# Designing a minibinder against the aspartate carbamoyltransferase regulatory chain

The target is the regulatory chain of aspartate carbamoyltransferase from Pyrobaculum neutrophilum.

Target sequence: MSKELMVSKIERGTVIDHIPAGRALAVLRVLGITGREGVRVALVMNVESKKLGRKDIVKIEGRELTPEEVNIISAVAPTATINIVRDYTVVRKFKVSPPEVVKGRFRCKNPTCITNAPREPVEPTFLLVRREPPLFVCTYCGRYHELGDLL

The binder is a 78-residue minibinder.

Starting sequence: QKKLSPKMQKKLMKAFKEFVEQAKENIAAGLAKGPYFEIELEMEEISAEEFNLFLIFLEKMMKKYMKENGISLAALDQ

Here is the predicted structure of the unmutated complex.
């Protein structure tokens, strides 16, 4: 069975493979892709995977994402494999892992945290304190967050 | 109420229609096993607000497609 029909090659960018089926939109959501240049985004969902049975794939052509930019997706796609592509060739491949620090993307779930202030909110910052399962602590109020709480 | 621009909506609808036709052919030919979804879009300069609207619109299209094809992806609602 050929998987190549389901996933076209990109010239340069990032291919996020082995996303649990149904999670591709959540991956895009946590990545928050915006930009001043054109970028092609492809979503491939519910395709066969020897590893997962069924999987999703996100392709971001034109942007090579760093581990800092992509590791947050471990919250929704812990099995994900990141492929950095140049000249139609995978030049770097790594598995996502929980980020050591999460800044500015998510709100602290403690409503009285200074980061949730209605005026002059401080940018939220979370530190990883346990890897399995991932557990984070808000650096301002000390509230613990599981990775899913950050979504 | 804020909505995805008509230009982007048209782009998504076109890409979705083209995909649906291709997927039916691929499944009938045995090149793909069971229903799947694939869409490719070029995003020009996009603000965070436009990106959120894009995701909302895309999610609605994908949920409708998946439901019509009998795919239950509970994770899609998370």
């Amino acid at each position: 069975m050929s998987k190549e029909l389901m996933v076209s090659k990109i010239e340069r960018g990032t291919v996020i493979d082995h996303i649990p089926a149904g999670r591709a939109l959540a991956v895009l959501r946590v990545l928050g892709i915006t930009g001043r240049e054109g970028v092609r985004v492809a979503l491939v969902m519910n395709v066969e995977s020897k590893k997962l049975g069924r999987k999703d794939i996100v392709k971001i052509e034109g942007r090579e994402l760093t581990p800092e930019e992509v590791n947050i997706i471990s919250a929704v796609a812990p099995t994900a494999t990141i492929n950095i592509v140049r000249d139609y060739t995978v030049v770097r491949k790594f598995k996502v892992s929980p980020p050591e620090v999460v800044k500015g993307r998510f709100r602290c779930k403690n409503p009285t945290c200074i980061t949730n202030a209605p005026r002059e909110p401080v940018e939220p910052t979370f530190l990883l304190v346990r890897r399995e399962p991932p557990l984070f602590v808000c650096t301002y109020c000390g509230r613990y967050h599981e990775l899913g709480d950050l979504l | 109420q804020k909505k995805l621009s008509p230009k982007m909506q048209k782009k998504l609808m076109k890409a979705f229609k083209e995909f649906v036709e291709q997927a039916k052919e691929n499944i009938a030919a045995g090149l793909a096993k069971g229903p799947y979804f694939e869409i490719e879009l070029e995003m020009e300069e996009i603000s965070a607000e436009e990106f959120n609207l894009f995701l909302i619109f895309l999610e609605k299209m994908m949920k409708k497609y998946m439901k019509e094809n009998g795919i239950s992806l509970a994770a899609l609602d998370q």

The site includes a target strand running from R40 to E48, a helix bearing L25, L28 and R29, and the loop between them. The binder lays its own strand alongside the target's and rests its second helix against the target helix.

All structures and outcomes here are computed, and no effect on binding has been measured. Each trial makes two replacements in the incumbent, the best design so far.

## The binder strand and surrounding loops

What does G30L/I46K, in two binder loops, do? It ranks far worse than the incumbent, and no reliable pose emerges. Binder G30 has no steady contact, while I46 packs against target T34 and shares a backbone hydrogen bond with G35. Lysine may suit that spot poorly, or the other loop may need glycine's flexibility.

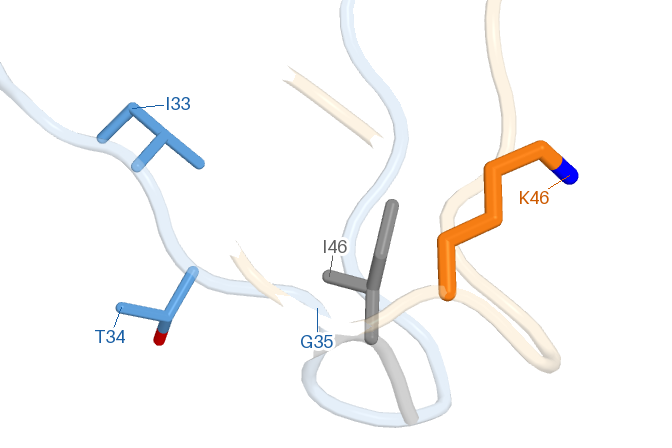
I46K is shown by target I33, T34 and G35, with the old side chain gray, the new one orange and target residues blue. The close-ups each come from a single predicted structure, whose polar contacts are dashed; some don't hold up in repeat predictions, and the text doesn't count them.

How does Y36S/M43V, at either end of the binder strand, fare? It scores below the incumbent. Serine only grazes target V47, where tyrosine packed. Valine keeps methionine's backbone bond to target V39 and its packing on V39 and V41, adding G35. Contacts also shift around target R54, so the cause is hard to place.

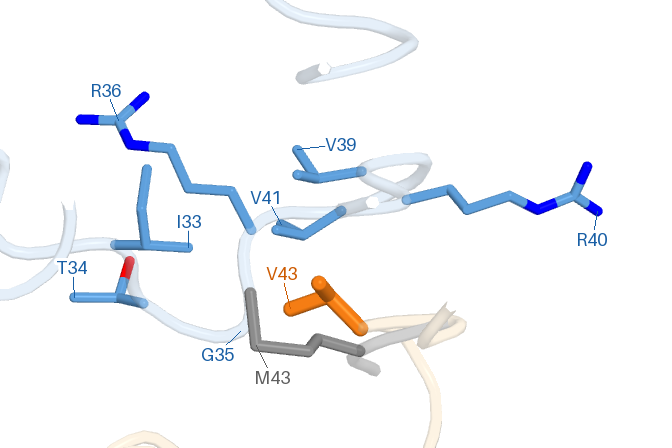
M43V is shown with target G35, V39 and V41.

What follows from L41G/Q78Y, in the strand and at the binder's tail? The design ranks far worse and has no dependable pose. Binder L41 pairs its backbone with target V41, whereas Q78 hardly reaches target R23. Glycine tends to destabilize strands, making it the likelier culprit.

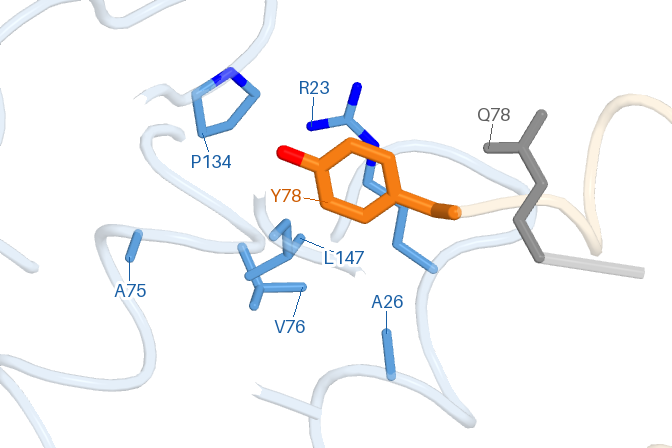
Q78Y is shown near target R23, A26 and P134.

## The second helix and other side-chain contacts

Where does F51L/E59R, both in the second helix, land? It scores about level with the incumbent, which stays. Of phenylalanine's contacts with target L28, G32 and T34, leucine keeps only G32. Arginine still packs on target L25 but gives up glutamate's salt bridge to R29, suggesting that this bridge matters little.

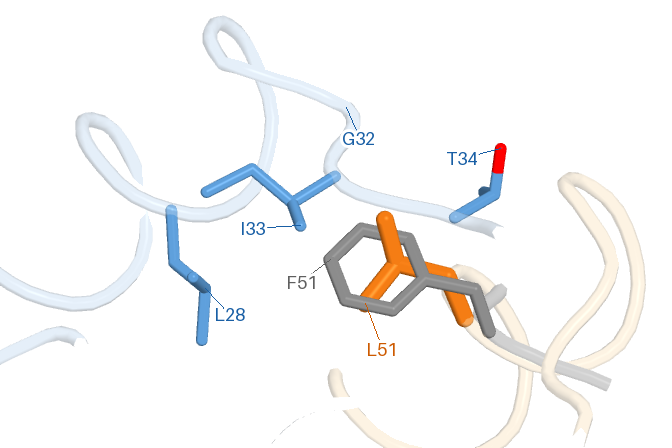
F51L is shown with target L28, G32 and T34.

What about F51V/L76I, in that helix and the tail? This pair ranks worse. Valine merely brushes target I33 and T34, while isoleucine settles against target G22, which leucine scarcely reached. Valine is shorter than leucine and less suited to helices, which may explain the contrast with the previous trial.

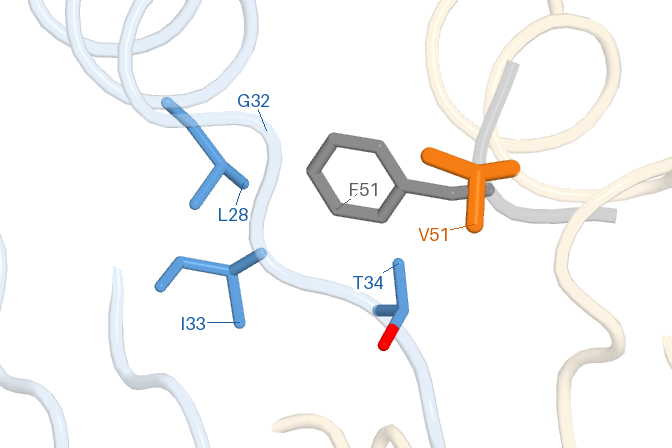
F51V is shown with target L28, I33 and T34.

How does N26M/E42S, in the first helix and the strand, compare? It scores below the incumbent. Methionine packs on target L5 just as asparagine did. Serine loses glutamate's contact with target R40, and binder E40 leaves target A42. A long acidic side chain plausibly suits the neighboring arginine better.

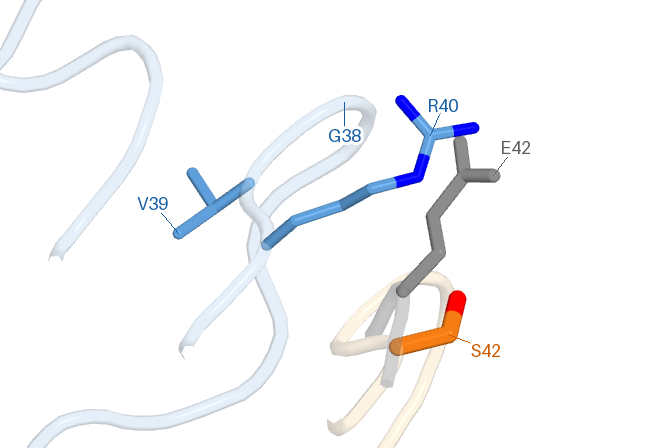
E42S is shown with target V39 and R40.

What happens with M43L/A75G, in two loops? The ranking is essentially unchanged. Leucine retains the backbone bond to target V39 and the packing on V41, though it no longer packs on V39. Glycine gives up most of alanine's contact with target G22 and R23. Both positions appear to have some latitude.

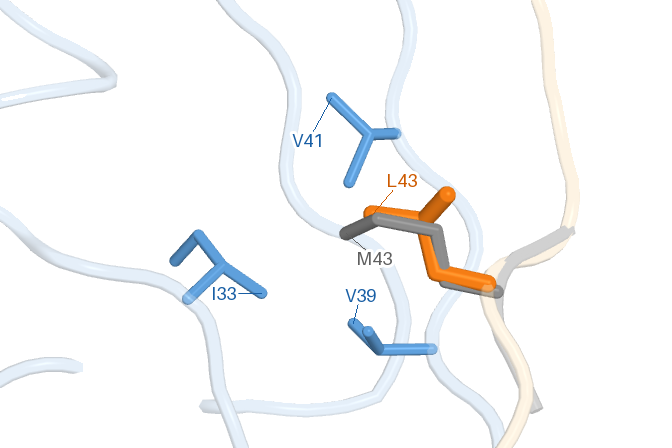
M43L is shown with target I33, V39 and V41.

What does K33S/E38Y, in a loop and the strand, bring? It ranks about even with the incumbent. Lysine packed on target E48 and bonded to R54 through its backbone, and serine hydrogen-bonds to both. Tyrosine keeps glutamate's contact with target V44, adds V7 and bonds to the backbone of S8. These extra contacts bring no clear net gain.

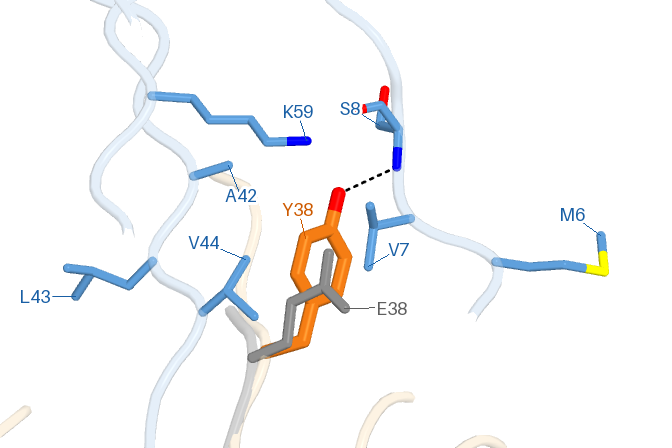
E38Y is shown with target V7, S8 and V44.

How does P35M/L58A, in a loop and the second helix, turn out? It scores far below the incumbent, with its pose left uncertain. The backbone of binder P35 bonds to target N46 and R54, and L58 packs on target L25 and L43. Losing proline could loosen the loop, while alanine could leave a hydrophobic gap.

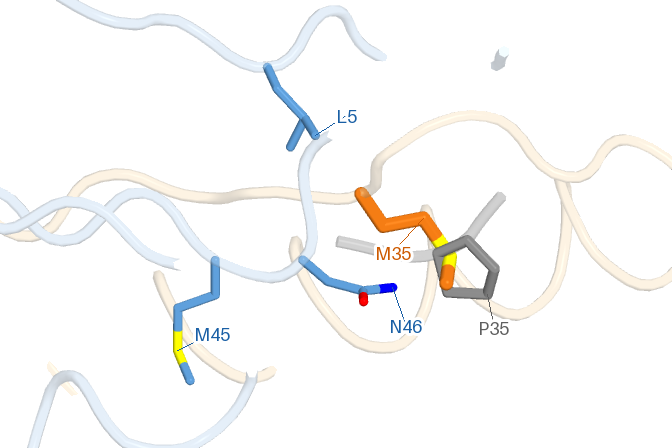
P35M is shown with target L5, M45 and N46.

What is the effect of E59D/L76N, in the second helix and the tail? The score holds roughly steady. Aspartate keeps the contact with target L25 but loses the salt bridge to R29, so that bridge again looks dispensable. Asparagine, like leucine before it, only skims target G22.

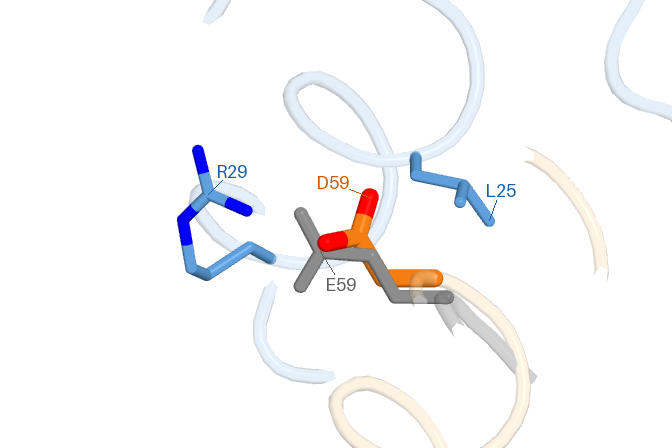
E59D is shown with target L25 and R29.

## Along the paired strands

Where does F37G/A75G, in the strand and the tail, rank? It ranks worse than the incumbent. G37 keeps the backbone bond to target M45 but loses the ring's packing on it, and G75 again makes little contact with target G22. Since A75G was tolerated alongside M43L, the missing ring or a floppier strand is the more probable cause.

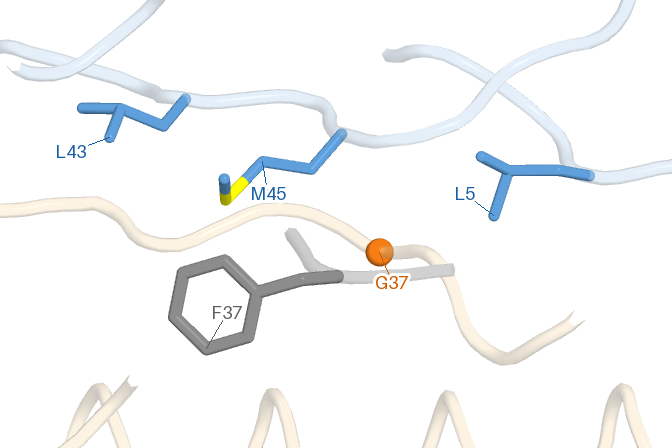
F37G is shown with target L5, L43 and M45.

How does Y36S/L41I, just before and within the strand, perform? It scores far above the incumbent and replaces it, so both replacements carry forward. Serine contacts target V47 as tyrosine did, and isoleucine keeps leucine's backbone bond to target V41. Binder M43 gains packing on target I33, and G34 takes over from K33 and P35 in bonding to target R54.

These modest shifts do not explain so large a gain. Isoleucine's branched side chain favors strands and may steady the pairing. Y36S also appeared in a losing pair, which points toward L41I, but neither was tried alone.

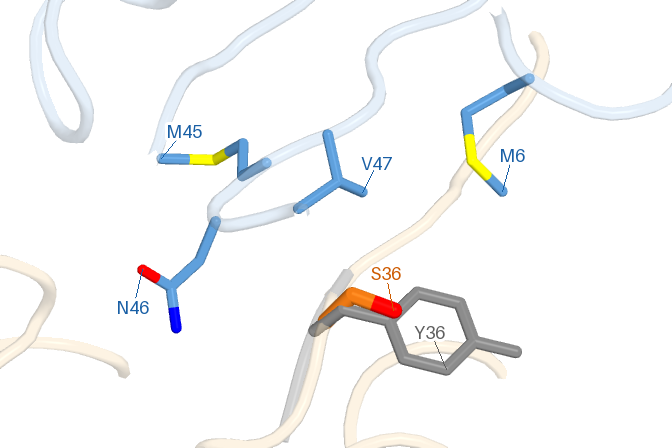
Y36S is shown with target M45, N46 and V47.

What comes of F37W/E44P, in the strand and the loop after it? The result ranks far worse than the new incumbent. Tryptophan preserves both the backbone bond and the packing with target M45. Proline removes glutamate's like-charge contact with target E37, but also its backbone bond to R36. Proline cannot donate a backbone hydrogen bond and may distort this loop.

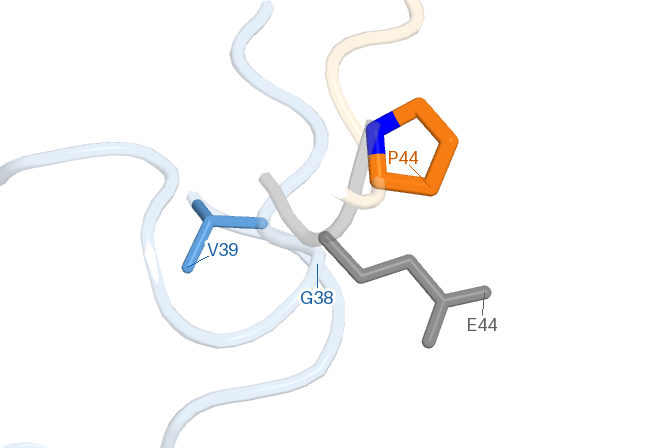
E44P is shown by target G38 and V39, with the old binder laid onto the new pose.

What does E38I/L73I, in the strand and the tail, do? It ranks better and becomes the incumbent, with both replacements kept. I38 adds target K3 to the existing contact with V44, and I73 adds target A21 to that with N46. Binder S36 also gains a hydrogen bond to the backbone of target N46. Added nonpolar packing and another strand-favoring residue could both contribute.

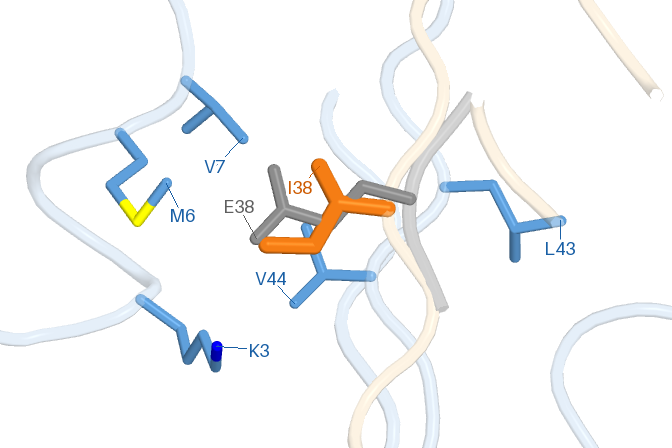
E38I is shown with target K3, V7 and V44.

## The helices, the strand and its leading loop

How does Q22W/L55Y, one in each helix, fare? It scores far below the incumbent and yields no trustworthy pose. Binder Q22 lies at the fringe of target K3, while L55 packs on target L28 and R29. Tyrosine may crowd that helix contact, though tryptophan could also disturb the binder.

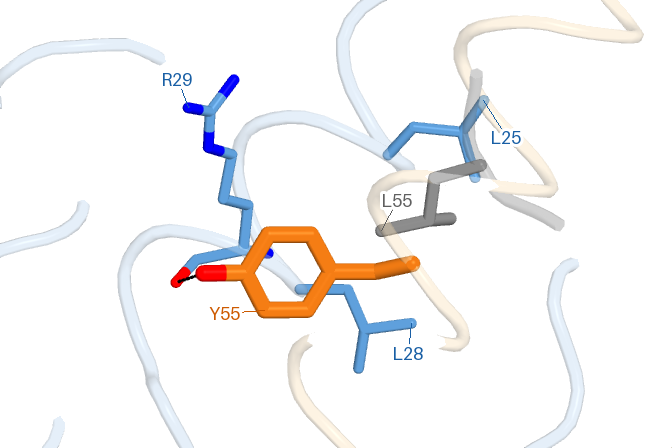
L55Y is shown with target L25, L28 and R29.

What happens with E40I/I41W, side by side in the strand? The design ranks far worse. I40 packs on target R40 and A42 but loses glutamate's hydrogen bonds to S8. W41 keeps the backbone pairing and adds packing on target L28, V41 and L43. However, binder I39 loses its packing on target L43, and binder E42 its salt bridge to target R40. The large ring may be displacing its neighbors.

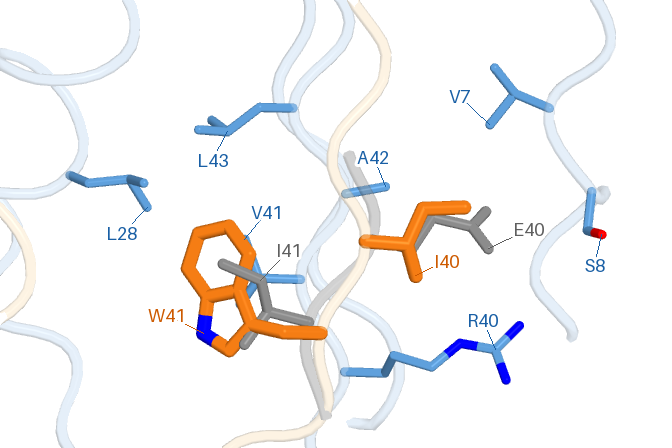
E40I and I41W are shown with target S8, L28, V41 and L43.

Where does G34L/I38E, in the leading loop and the strand, land? It scores below the incumbent. L34 keeps glycine's backbone bond to target R54 and adds one to N46. Restored E38 touches target V44 but loses K3, and binder A75 loses a backbone bond to target A21. This fits a preference for isoleucine at 38, although leucine could also strain the loop.

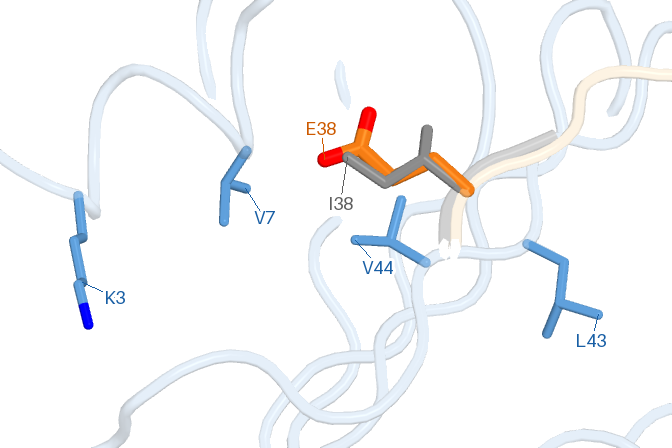
I38E is shown with target K3, V7 and V44.

## What the target wants from a binder

The best design carries Y36S/E38I/L41I/L73I and ranks far better than the start, with a confidently predicted interface.

Final sequence: QKKLSPKMQKKLMKAFKEFVEQAKENIAAGLAKGPSFIIEIEMEEISAEEFNLFLIFLEKMMKKYMKENGISIAALDQ

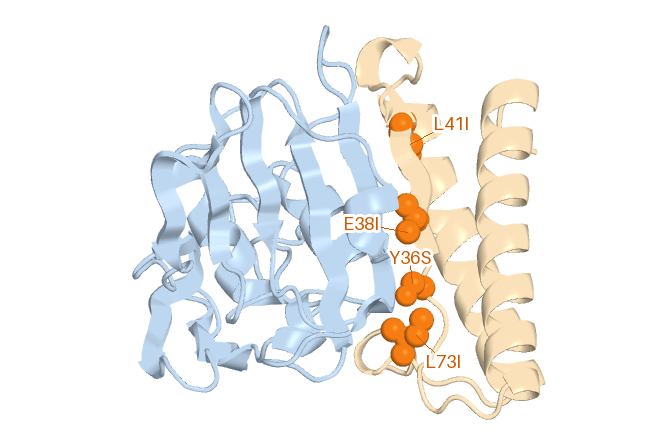
The final complex is shown with the target pale blue, the binder pale orange and side chains that differ from the start as orange spheres.

The predictions favor a binder strand whose residues 37, 39, 41 and 43 pair with the backbones of target M45, L43, V41 and V39. They favor a substantial hydrophobic side chain at 37 and 43, and isoleucine at 38, 39 and 41. Polar partners remain useful, with binder E40 meeting target S8 and binder E42 meeting target R40.

Around the strand, the favored binder keeps G34, P35 and S36 bonding to target R54 and N46, and I73 against target A21 and N46. Its second helix offers phenylalanine or leucine at 51 and leucine at 55 and 58. A salt bridge from 59 to target R29 appears optional.

The predictions argue against glycine in the strand, proline at 44, lysine at 46, small side chains at 51 or 58, and bulky aromatics at 41 or 55. Each warning is an inference from paired replacements. Overall, the models favor side chains that fit while preserving the strand pairing, and extra contacts alone do not assure a better rank.